# Interface mutations in a nanobody designed against human ENPP4

## Starting design

The starting design was a nanobody modelled against the enzyme ENPP4 (UniProt Q9Y6X5).

Target sequence: LPPKLLLVSFDGFRADYLKNYEFPHLQNFIKEGVLVEHVKNVFITKTFPNHYSIVTGLYEESHGIVANSMYDAVTKKHFSDSNDKDPFWWNEAVPIWVTNQLQENRSSAAAMWPGTDVPIHDTISSYFMNYNSSVSFEERLNNITMWLNNSNPPVTFATLYWEEPDASGHKYGPEDKENMSRVLKKIDDLIGDLVQRLKMLGLWENLNVIITSDHGMTQCSQDRLINLDSCIDHSYYTLIDLSPVAAILPKINRTEVYNKLKNCSPHMNVYLKEDIPNRFYYQHNDRIQPIILVADEGWTIVLNESSQKLGDHGYDNSLPSMHPFLAAHGPAFHKGYKHSTINIVDIYPMMCHILGLKPHPNNGTFGHTKCLLVDQWCI

Starting nanobody: EVQLVESGGGVVQPGRSLRLSCAASGFTFSRYAMHWVRQAPGKGLEWIGQIYHNDSTYYNPSLKSLVTISRDDSTNTLYLQMNSLRAEDTAIYYCARHVWTEAKTSSFDYWGKGTLVTVSS

Backbone model:
Amino acid sequence: LPPKLLLVSFDGFRADYLKNYEFPHLQNFIKEGVLVEHVKNVFITKTFPNHYSIVTGLYEESHGIVANSMYDAVTKKHFSDSNDKDPFWWNEAVPIWVTNQLQENRSSAAAMWPGTDVPIHDTISSYFMNYNSSVSFEERLNNITMWLNNSNPPVTFATLYWEEPDASGHKYGPEDKENMSRVLKKIDDLIGDLVQRLKMLGLWENLNVIITSDHGMTQCSQDRLINLDSCIDHSYYTLIDLSPVAAILPKINRTEVYNKLKNCSPHMNVYLKEDIPNRFYYQHNDRIQPIILVADEGWTIVLNESSQKLGDHGYDNSLPSMHPFLAAHGPAFHKGYKHSTINIVDIYPMMCHILGLKPHPNNGTFGHTKCLLVDQWCI
Amino acid sequence: EVQLVESGGGVVQPGRSLRLSCAASGFTFSRYAMHWVRQAPGKGLEWIGQIYHNDSTYYNPSLKSLVTISRDDSTNTLYLQMNSLRAEDTAIYYCARHVWTEAKTSSFDYWGKGTLVTVSS
């Protein structure tokens, strides 16, 4: 039988939620599989970039989805979560579902994973849902399991995306124990439903399942605002993205804009593009603007307004609060094994190995995930 | 406080044209991308399109030939021009401000109250 893999993302699932809240269903999943306690994601720690990094194994500068909001000055094209369908943005890399379904007698399916409703390199996921946040988890799961069970050629790689706990993390903040406990209990119930459905359909024993996330969440406050309008007149630049990493396209001399911003707040780092720290791997793409502003954890860059967010993400990827987790179960994975840390880009070559696919050039290291896999020597 | 007020709705005959306006206040309008969205009776929300601060426009493919979005930053006003109106264009029309930092859960942080357009003979 060809190997099969289901990749599931619960957006904004901070790694330490596992230690601080009760997850009977997820803990049972982990007990019979593997856990990676921290996944070091890519900078910036936003949804679109990190989901694409998982499925390409590439840093953001290399796959071209460098933020949730982007602008290309040559083509004058804009990208946002409401305007994400132009293949132009996605074509700088080849995601695993494209590679998978181009193999003989294989197809791919997707329930809402970022990019799966876009024809990337003229190839769209064999089965997919157009993105619609109103579609329930149950309906997404129904479609995925139907496709895994009834498709010809068979679906060997499937993705499923869910918007929580990210949405609630923004609304309440990760420190709101009462509201976050309620939200996370619901997510654990959904994981229970997922496992039960796979068992009832006879898929569980021969399907590899990865449950992961793109980033965590940190607490914000009305006491931690950086008012950009207090530092620089809006007429001097075009704002491409705001917080916590602002993308600044100067309308006047770049050095003049930089000088107006550099002392704006002690809680914000201001970088000329060439001065962005090398450890971010966030420099070598034309979609990265000439100046970026990086707020300190928990600080919000605003335009002379209050912020309605109580939690946010996008900060420095060295921050533990920005890290998600990874759990996996299936014939490829050990049972009861815990691992401390991998890089999010390592997930791609591991998935390629499980599926028997030749990975495209990427930034992941297969050796970082070998101990998770039954067919590998763990050194 | 951010406010968005739509106007220009009413009863119009099929085949005619209509221009809706959205007056914006409480923020620096020229810096924000803006959207038009509609909701027909008994239906979910349908995105019409958006316009960026540099006047670049993007439209729902099913509506692209029928609508034009424009803006006038000097009057803080967003416009929706609709042509060749059909009965299925009967809906409440909303303008909305694009959110800068949200992903996948909402593209808007502020909405107007809407203006009703009824296309009937």
């Amino acid at each position: 039988l060809p190997p099969k893999l289901l990749l599931v993302s619960f957006d904004g699932f901070r790694a330490d939620y596992l230690k601080n809240y009760e997850f009977p269903h997820l803990q049972n999943f982990i007990k019979e599989g593997v856990l990676v306690e921290h996944v070091k994601n890519v900078f910036i720690t936003k949804t679109f970039p990190n989901h694409y990094s998982i499925v390409t194994g590439l840093y953001e500068e290399s796959h071209g989805i460098v933020a949730n909001s982007m602008y290309d000055a040559v083509t004058k094209k804009h990208f946002s979560d409401s305007n994400d369908k132009d293949p132009f943005w996605w074509n700088e890399a080849v995601p695993i579902w494209v590679t998978n379904q181009l193999q003989e007698n294989r197809s791919s399916a997707a329930a809402m994973w970022p990019g799966t409703d876009v024809p990337i390199h003229d190839t769209i996921s064999s089965y997919f849902m157009n993105y619609n946040s109103s579609v329930s988890f149950e309906e997404r799961l129904n479609n995925i399991t139907m496709w895994l069970n009834n498709s010809n050629p068979p679906v060997t790689f499937a993705t499923l995306y869910w918007e929580e706990p990210d949405a609630s993390g923004h609304k309440y903040g990760p420190e709101d124990k009462e509201n976050m406990s309620r939200v996370l209990k619901k997510i654990d119930d959904l994981i229970g439903d997922l496992v039960q459905r796979l068992k009832m359909l006879g898929l569980w024993e021969n399907l590899n399942v990865i449950i992961t996330s793109d980033h965590g969440m940190t607490q914000c406050s009305q006491d931690r605002l950086i008012n950009l309008d207090s530092c620089i007149d809006h007429s001097y630049y075009t704002l491409i993205d705001l917080s916590p990493v602002a993308a600044i396209l100067p309308k006047i001399n770049r050095t003049e804009v930089y000088n107006k911003l550099k002392n704006c707040s002690p809680h914000m780092n201001v970088y000329l593009k060439e001065d962005i720290p090398n450890r971010f791997y966030y420099q070598h793409n034309d979609r990265i603007q000439p100046i970026i502003l990086v707020a300190d954890e928990g600080w919000t860059i605003v335009l002379n307004e209050s912020s309605q967010k109580l939690g946010d993400h996008g900060y420095d990827n060295s921050l533990p609060s920005m890290h998600p987790f990874l759990a996996a179960h299936g014939p490829a994975f050990h049972k009861g094994y815990k691992h401390s840390t991998i890089n999010i880009v390592d997930i791609y070559p591991m998935m390629c190995h499980i599926l028997g696919l030749k990975p495209h050039p990427n930034n992941g290291t297969f050796g970082h995930t070998k101990c998770l896999l039954v067919d590998q020597w763990c050194i | 406080e951010v406010q968005l007020v739509e106007s220009g709705g009413g009863v119009v005959q099929p085949g005619r044209s209509l221009r809706l306006s959205c007056a914006a206040s409480g923020f620096t309008f020229s810096r924000y991308a803006m959207h038009w969205v509609r909701q027909a009776p008994g239906k979910g929300l349908e995105w019409i399109g958006q316009i960026y601060h540099n006047d670049s426009t993007y439209y729902n493919p099913s509506l692209k030939s029928l609508v034009t979005i424009s803006r006038d930053d000097s009057t803080n006003t967003l416009y929706l021009q609709m042509n060749s109106l059909r009965a299925e264009d009967t809906a409440i029309y909303y303008c909305a401000r694009h959110v800068w930092t949200e992903a996948k859960t909402s593209s808007f942080d502020y909405w107007g109250k809407g203006t009703l357009v009824t296309v009937s003979s």

Residues are numbered sequentially along each chain, not by an antibody scheme. However plausible, the structures and binding effects described here were computed, not measured.

In the nanobody's CDR3, Trp100 lay along target residues Leu239 to Leu242, Arg97 paired with target Glu305, and Lys104 reached among target Phe48, Tyr131 and Tyr161. CDR2 met the target stretch from His78 to Asn83, while Arg31 in CDR1 formed a salt bridge with target Asp229. Each mutant was made from and compared with the baseline, the best design up to that point.

## A103H

A103H in CDR3 was predicted to diminish binding. Ala103 had rested against target Phe48, whereas the histidine mutant could not be placed reliably. The ring may have been too bulky for the site.

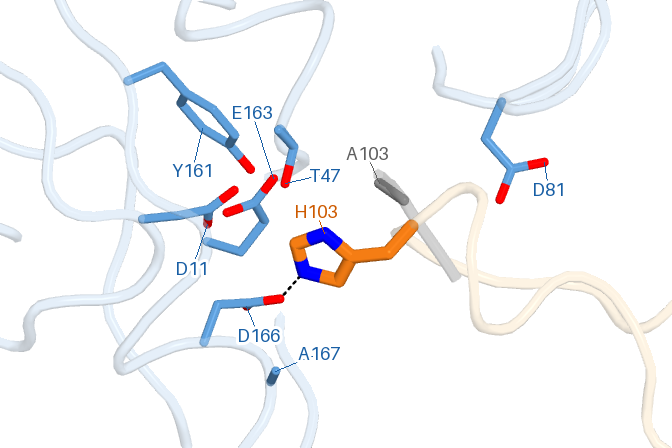
A103H is shown near target Thr47, Tyr161 and Glu163, with the old side chain in gray, the new one in orange and target residues in blue. Here and below, any dashes link polar atoms that lie close in one sampled model; only those that persist from model to model count as bonds in the text.

## T101S

T101S, also in CDR3, was predicted to diminish binding sharply. Thr101 had leaned on target Lys309. Serine keeps the hydroxyl and drops the methyl group, but no dependable model of the complex emerged to explain the loss.

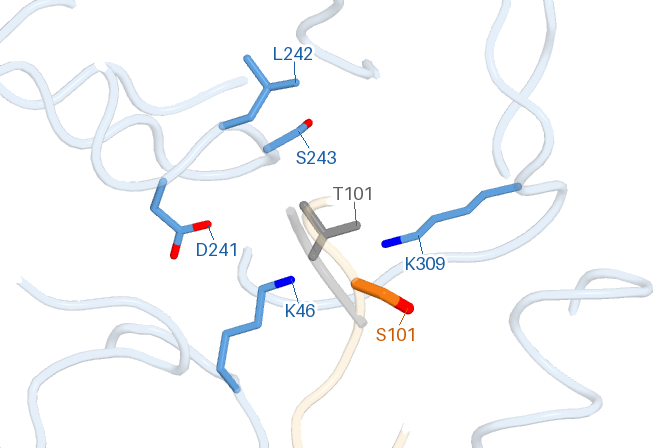
T101S is shown with target Lys46, Leu242 and Lys309.

## T101A

Predicted binding was greatly diminished by T101A. Alanine lacks both branches of threonine and may have given up the contact with target Lys309 for nothing in return, although the binding geometry was again uncertain.

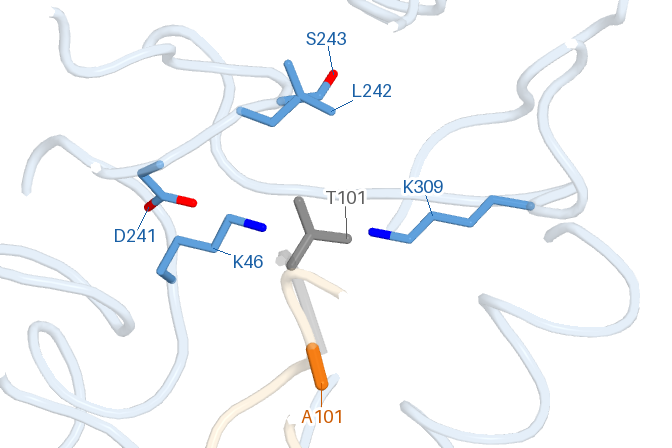
T101A is shown with target Lys46, Asp241 and Lys309.

## T101G

T101G was predicted to boost binding and was carried forward. Side-chain contact with target Lys309 gave way to backbone hydrogen bonds with target Lys46 and Asn68. Nanobody Glu102 now lay against that Lys309, while nanobody Thr28 left target His234. Since serine and alanine both fared poorly, the benefit probably came from a backbone conformation or close approach available only to glycine.

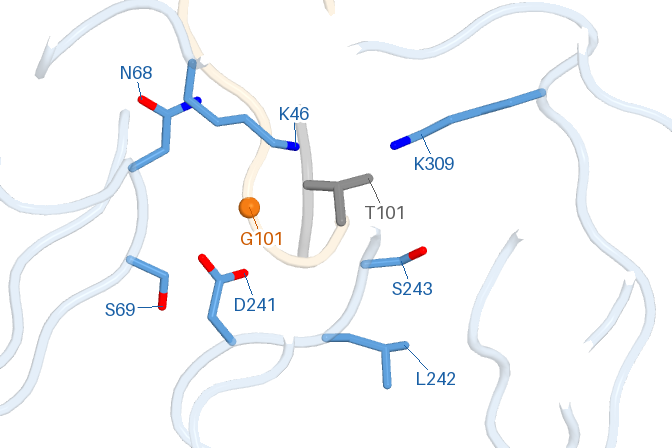
T101G is shown with target Lys46, Asn68 and Lys309.

## R97S

At the base of CDR3, R97S was predicted to diminish binding severely. Serine is too short to replace arginine and lacks the charge for its salt bridge with target Glu305. The mutant had no trustworthy bound arrangement, suggesting that this pair helped anchor the loop.

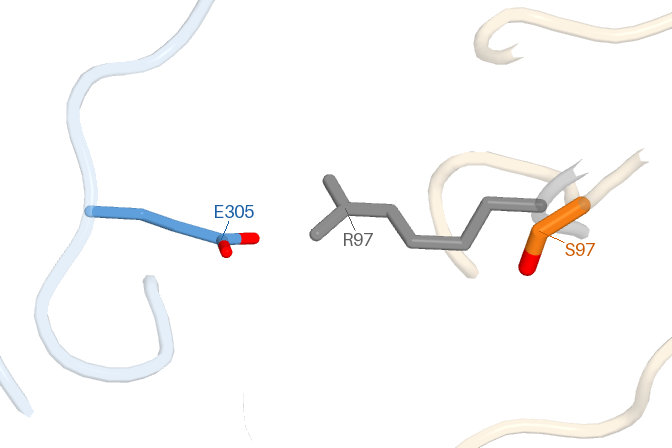
R97S is shown beside target Glu305.

## N54Q

N54Q in CDR2 left predicted binding essentially unchanged and was not kept. Asn54 had hydrogen-bonded to target His78, but the longer glutamine found no lasting partner. Framework Trp47 also lost contact with target Ser82. The original amide's bond apparently contributed little.

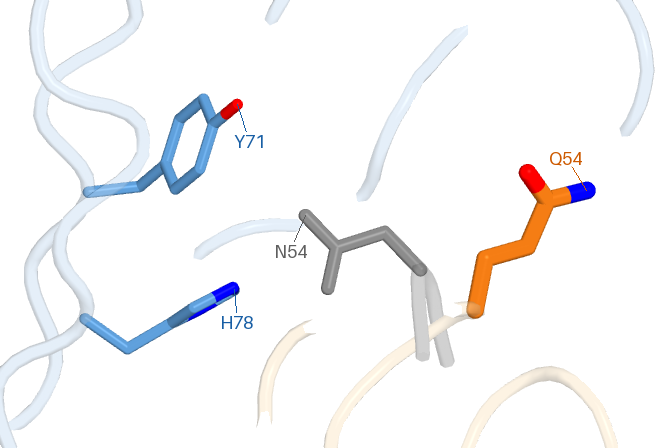
N54Q is shown with target Tyr71 and His78.

## N54D

N54D was predicted to boost binding strongly and joined T101G in the baseline. Aspartate preserved the hydrogen bond to target His78, and nanobody Gln50 gained one to target Ser80. Nanobody Glu102 moved away from the like-charged target Asp312 and stopped resting on target Lys309, while nanobody Tyr32 left target Leu303.

These shifts did not clearly explain so large a gain. A negative charge of asparagine's size may have suited the target strand that carries Lys76, Lys77 and His78.

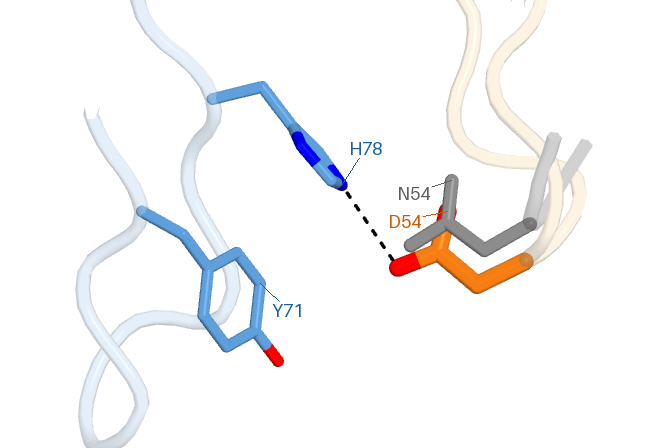
N54D is shown with target Tyr71 and His78.

## Q50H + K104Q

Q50H + K104Q made no appreciable difference to predicted binding, and the baseline stood. In CDR2, Gln50 had hydrogen-bonded to target Ser80 and Ser82, which histidine only grazed. In CDR3, Gln104 stayed against target Tyr131 and Tyr161 and added a backbone hydrogen bond to the former. It lost lysine's contacts with target Phe48 and Pro114 and its salt bridges to target Asp81 and Asp84. The contacts did not reveal why these losses cost so little.

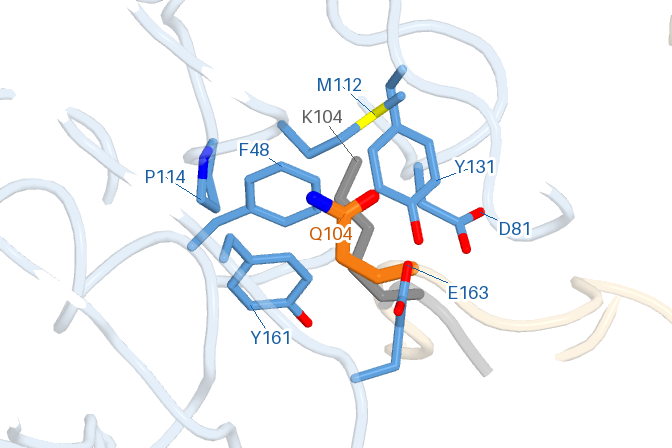
K104Q is shown with target Asp81, Tyr131 and Tyr161.

## S107W

Predicted binding held steady with S107W in CDR3, which was not retained. Tryptophan hydrogen-bonded to target Asp81, as serine had, and laid its ring against target Asp81 and Ser82. Among other shifts, nanobody Trp47, Gln50 and Thr105 lost contacts, and nanobody Glu102 again approached target Asp312. These changes may have offset the added packing.

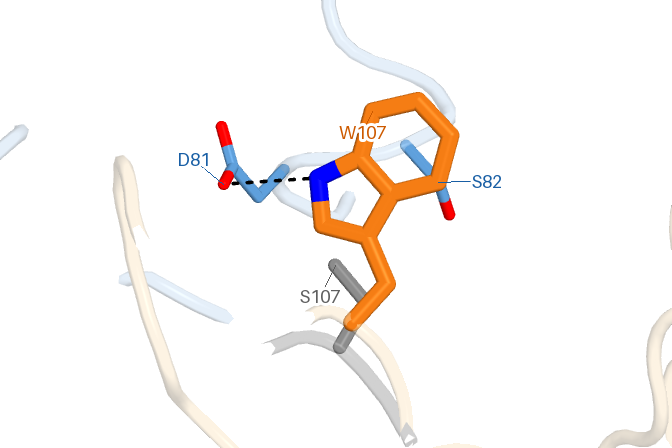
S107W is shown with target Asp81 and Ser82.

## S56E + K104H

S56E + K104H was predicted to be neutral for binding and was set aside. In CDR2, Ser56 had only brushed target Lys76 and His78, whereas glutamate settled against the latter. His104 kept lysine's packing partners and hydrogen-bonded to target Tyr161, but lacked the salt bridges to target Asp81 and Asp84. Gains and losses possibly cancelled.

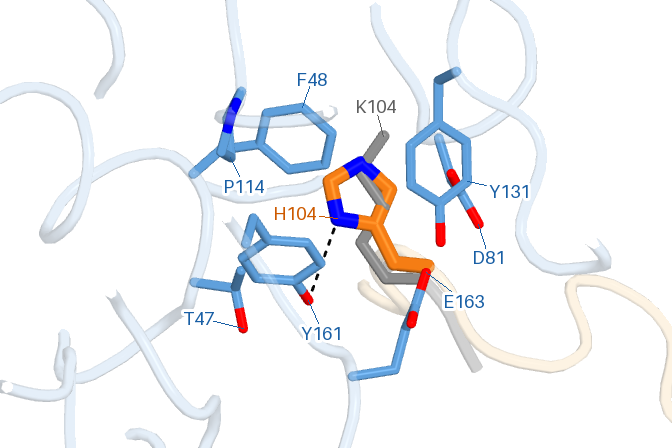
K104H is shown with target Phe48, Tyr131 and Tyr161.

## Q50N + K104R

Together, Q50N + K104R were predicted to boost binding, and both mutations entered the baseline. The shorter Asn50 hydrogen-bonded to target Asn83 instead of Ser80 and Ser82, and nanobody Tyr52 also gained a bond to that asparagine. Arg104 lost contact with target Pro114, but kept the aromatic packing and salt bridges and added a backbone hydrogen bond to target Tyr131. Arginine's flat, charged end plausibly suited this aromatic and acidic site, though neither mutation was tested alone.

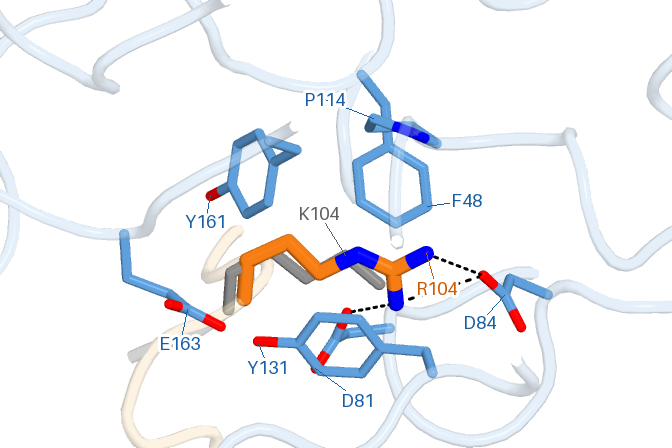
K104R is shown with target Asp81, Asp84, Tyr131 and Tyr161.

## Y52L + S107N

Y52L + S107N was predicted to diminish binding greatly. In CDR2, Leu52 still touched target His78 but could not make tyrosine's hydrogen bonds to target Ser80 and Asn83. Asn107 maintained the bond to target Asp81. Elsewhere, nanobody Asn50 and Trp100 lost their hydrogen bonds to target Asn83 and Leu239, respectively, and nanobody Glu102 neared the like-charged target Asp166. A disrupted CDR2 network was a plausible cause, but the effects of the two mutations could not be separated.

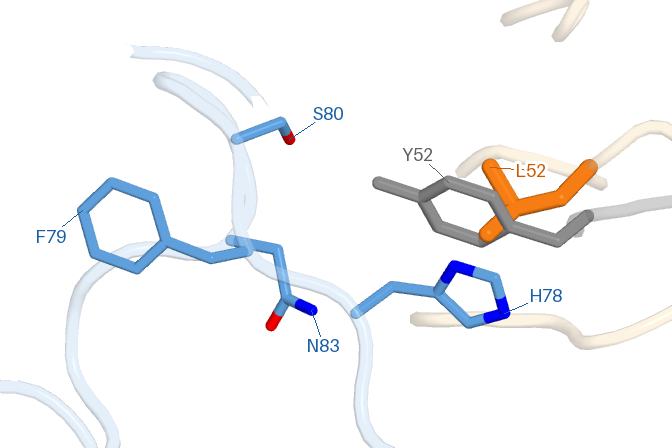
Y52L is shown with target His78, Ser80 and Asn83.

## Y52Q

The single mutation Y52Q was predicted to diminish binding. Although polar, glutamine also kept only the contact with target His78. Nanobody Asp54 and Trp100 lost hydrogen bonds, and new contacts from nanobody Thr28, Tyr32 and Tyr58 evidently did not compensate. Both replacements at position 52 suggested that tyrosine's rigid ring held its hydroxyl within reach of target Ser80 and Asn83.

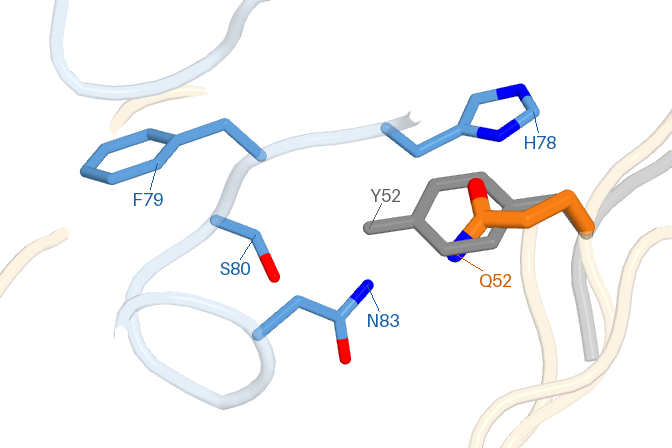
Y52Q is shown with target His78, Ser80 and Asn83.

## E102Y

With E102Y in CDR3, predicted binding stayed about the same, and the baseline was kept. A salt bridge to target Lys309 was exchanged for packing against the same lysine, apparently an even trade.

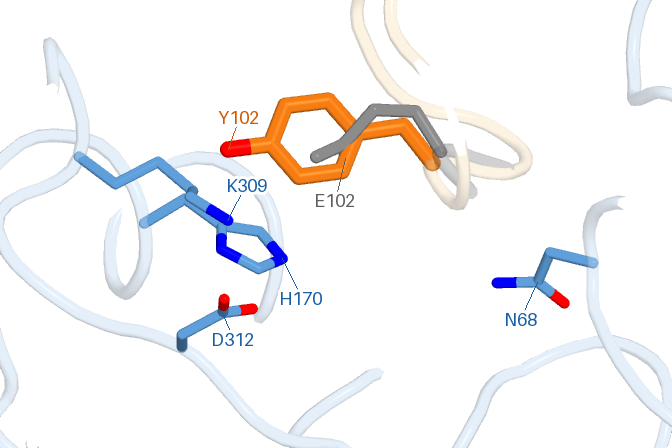
E102Y is shown with target Lys309 and Asp312.

## Q50N + N54D + T101G + K104R

The best design of the series carried Q50N + N54D + T101G + K104R, a combination predicted to boost binding greatly over the start.

Final nanobody: EVQLVESGGGVVQPGRSLRLSCAASGFTFSRYAMHWVRQAPGKGLEWIGNIYHDDSTYYNPSLKSLVTISRDDSTNTLYLQMNSLRAEDTAIYYCARHVWGEARTSSFDYWGKGTLVTVSS

Its interface was modelled with confidence, although nanobody Asp109 sat near the like-charged target Glu305.

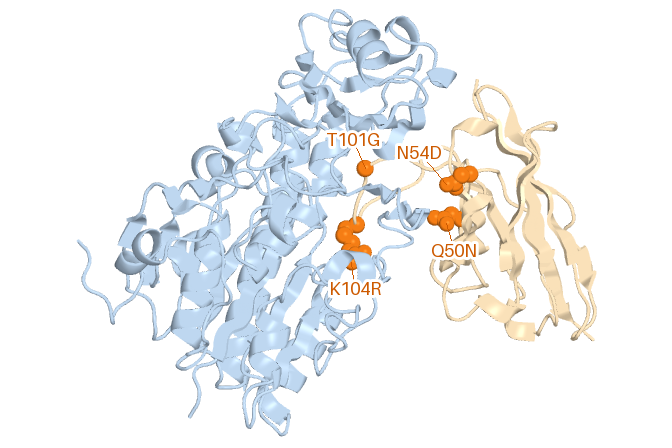
The whole final complex is shown with the target in pale blue, the nanobody in pale orange and the side chains that differ from the start as orange spheres.

## What the predictions favored

In CDR3, the predictions favored arginine at 97 opposite target Glu305, glycine at 101 for backbone bonds to target Lys46 and Asn68, and a small alanine at 103. Arginine at 104, introduced with asparagine at 50, did best in the target's aromatic and acidic site, though uncharged residues were tolerated there in double mutants. In CDR2, they favored aspartate at 54 beside target His78 and tyrosine at 52 bonding to target Ser80 and Asn83. Nanobody Arg31, Tyr58 and Trp100 also supported the modelled interface but were never varied.

Larger side chains at nanobody positions 56, 102 and 107 brought no evident gain. The changes to avoid, by these predictions, were serine or alanine at 101, histidine at 103, and the loss of Arg97 or Tyr52.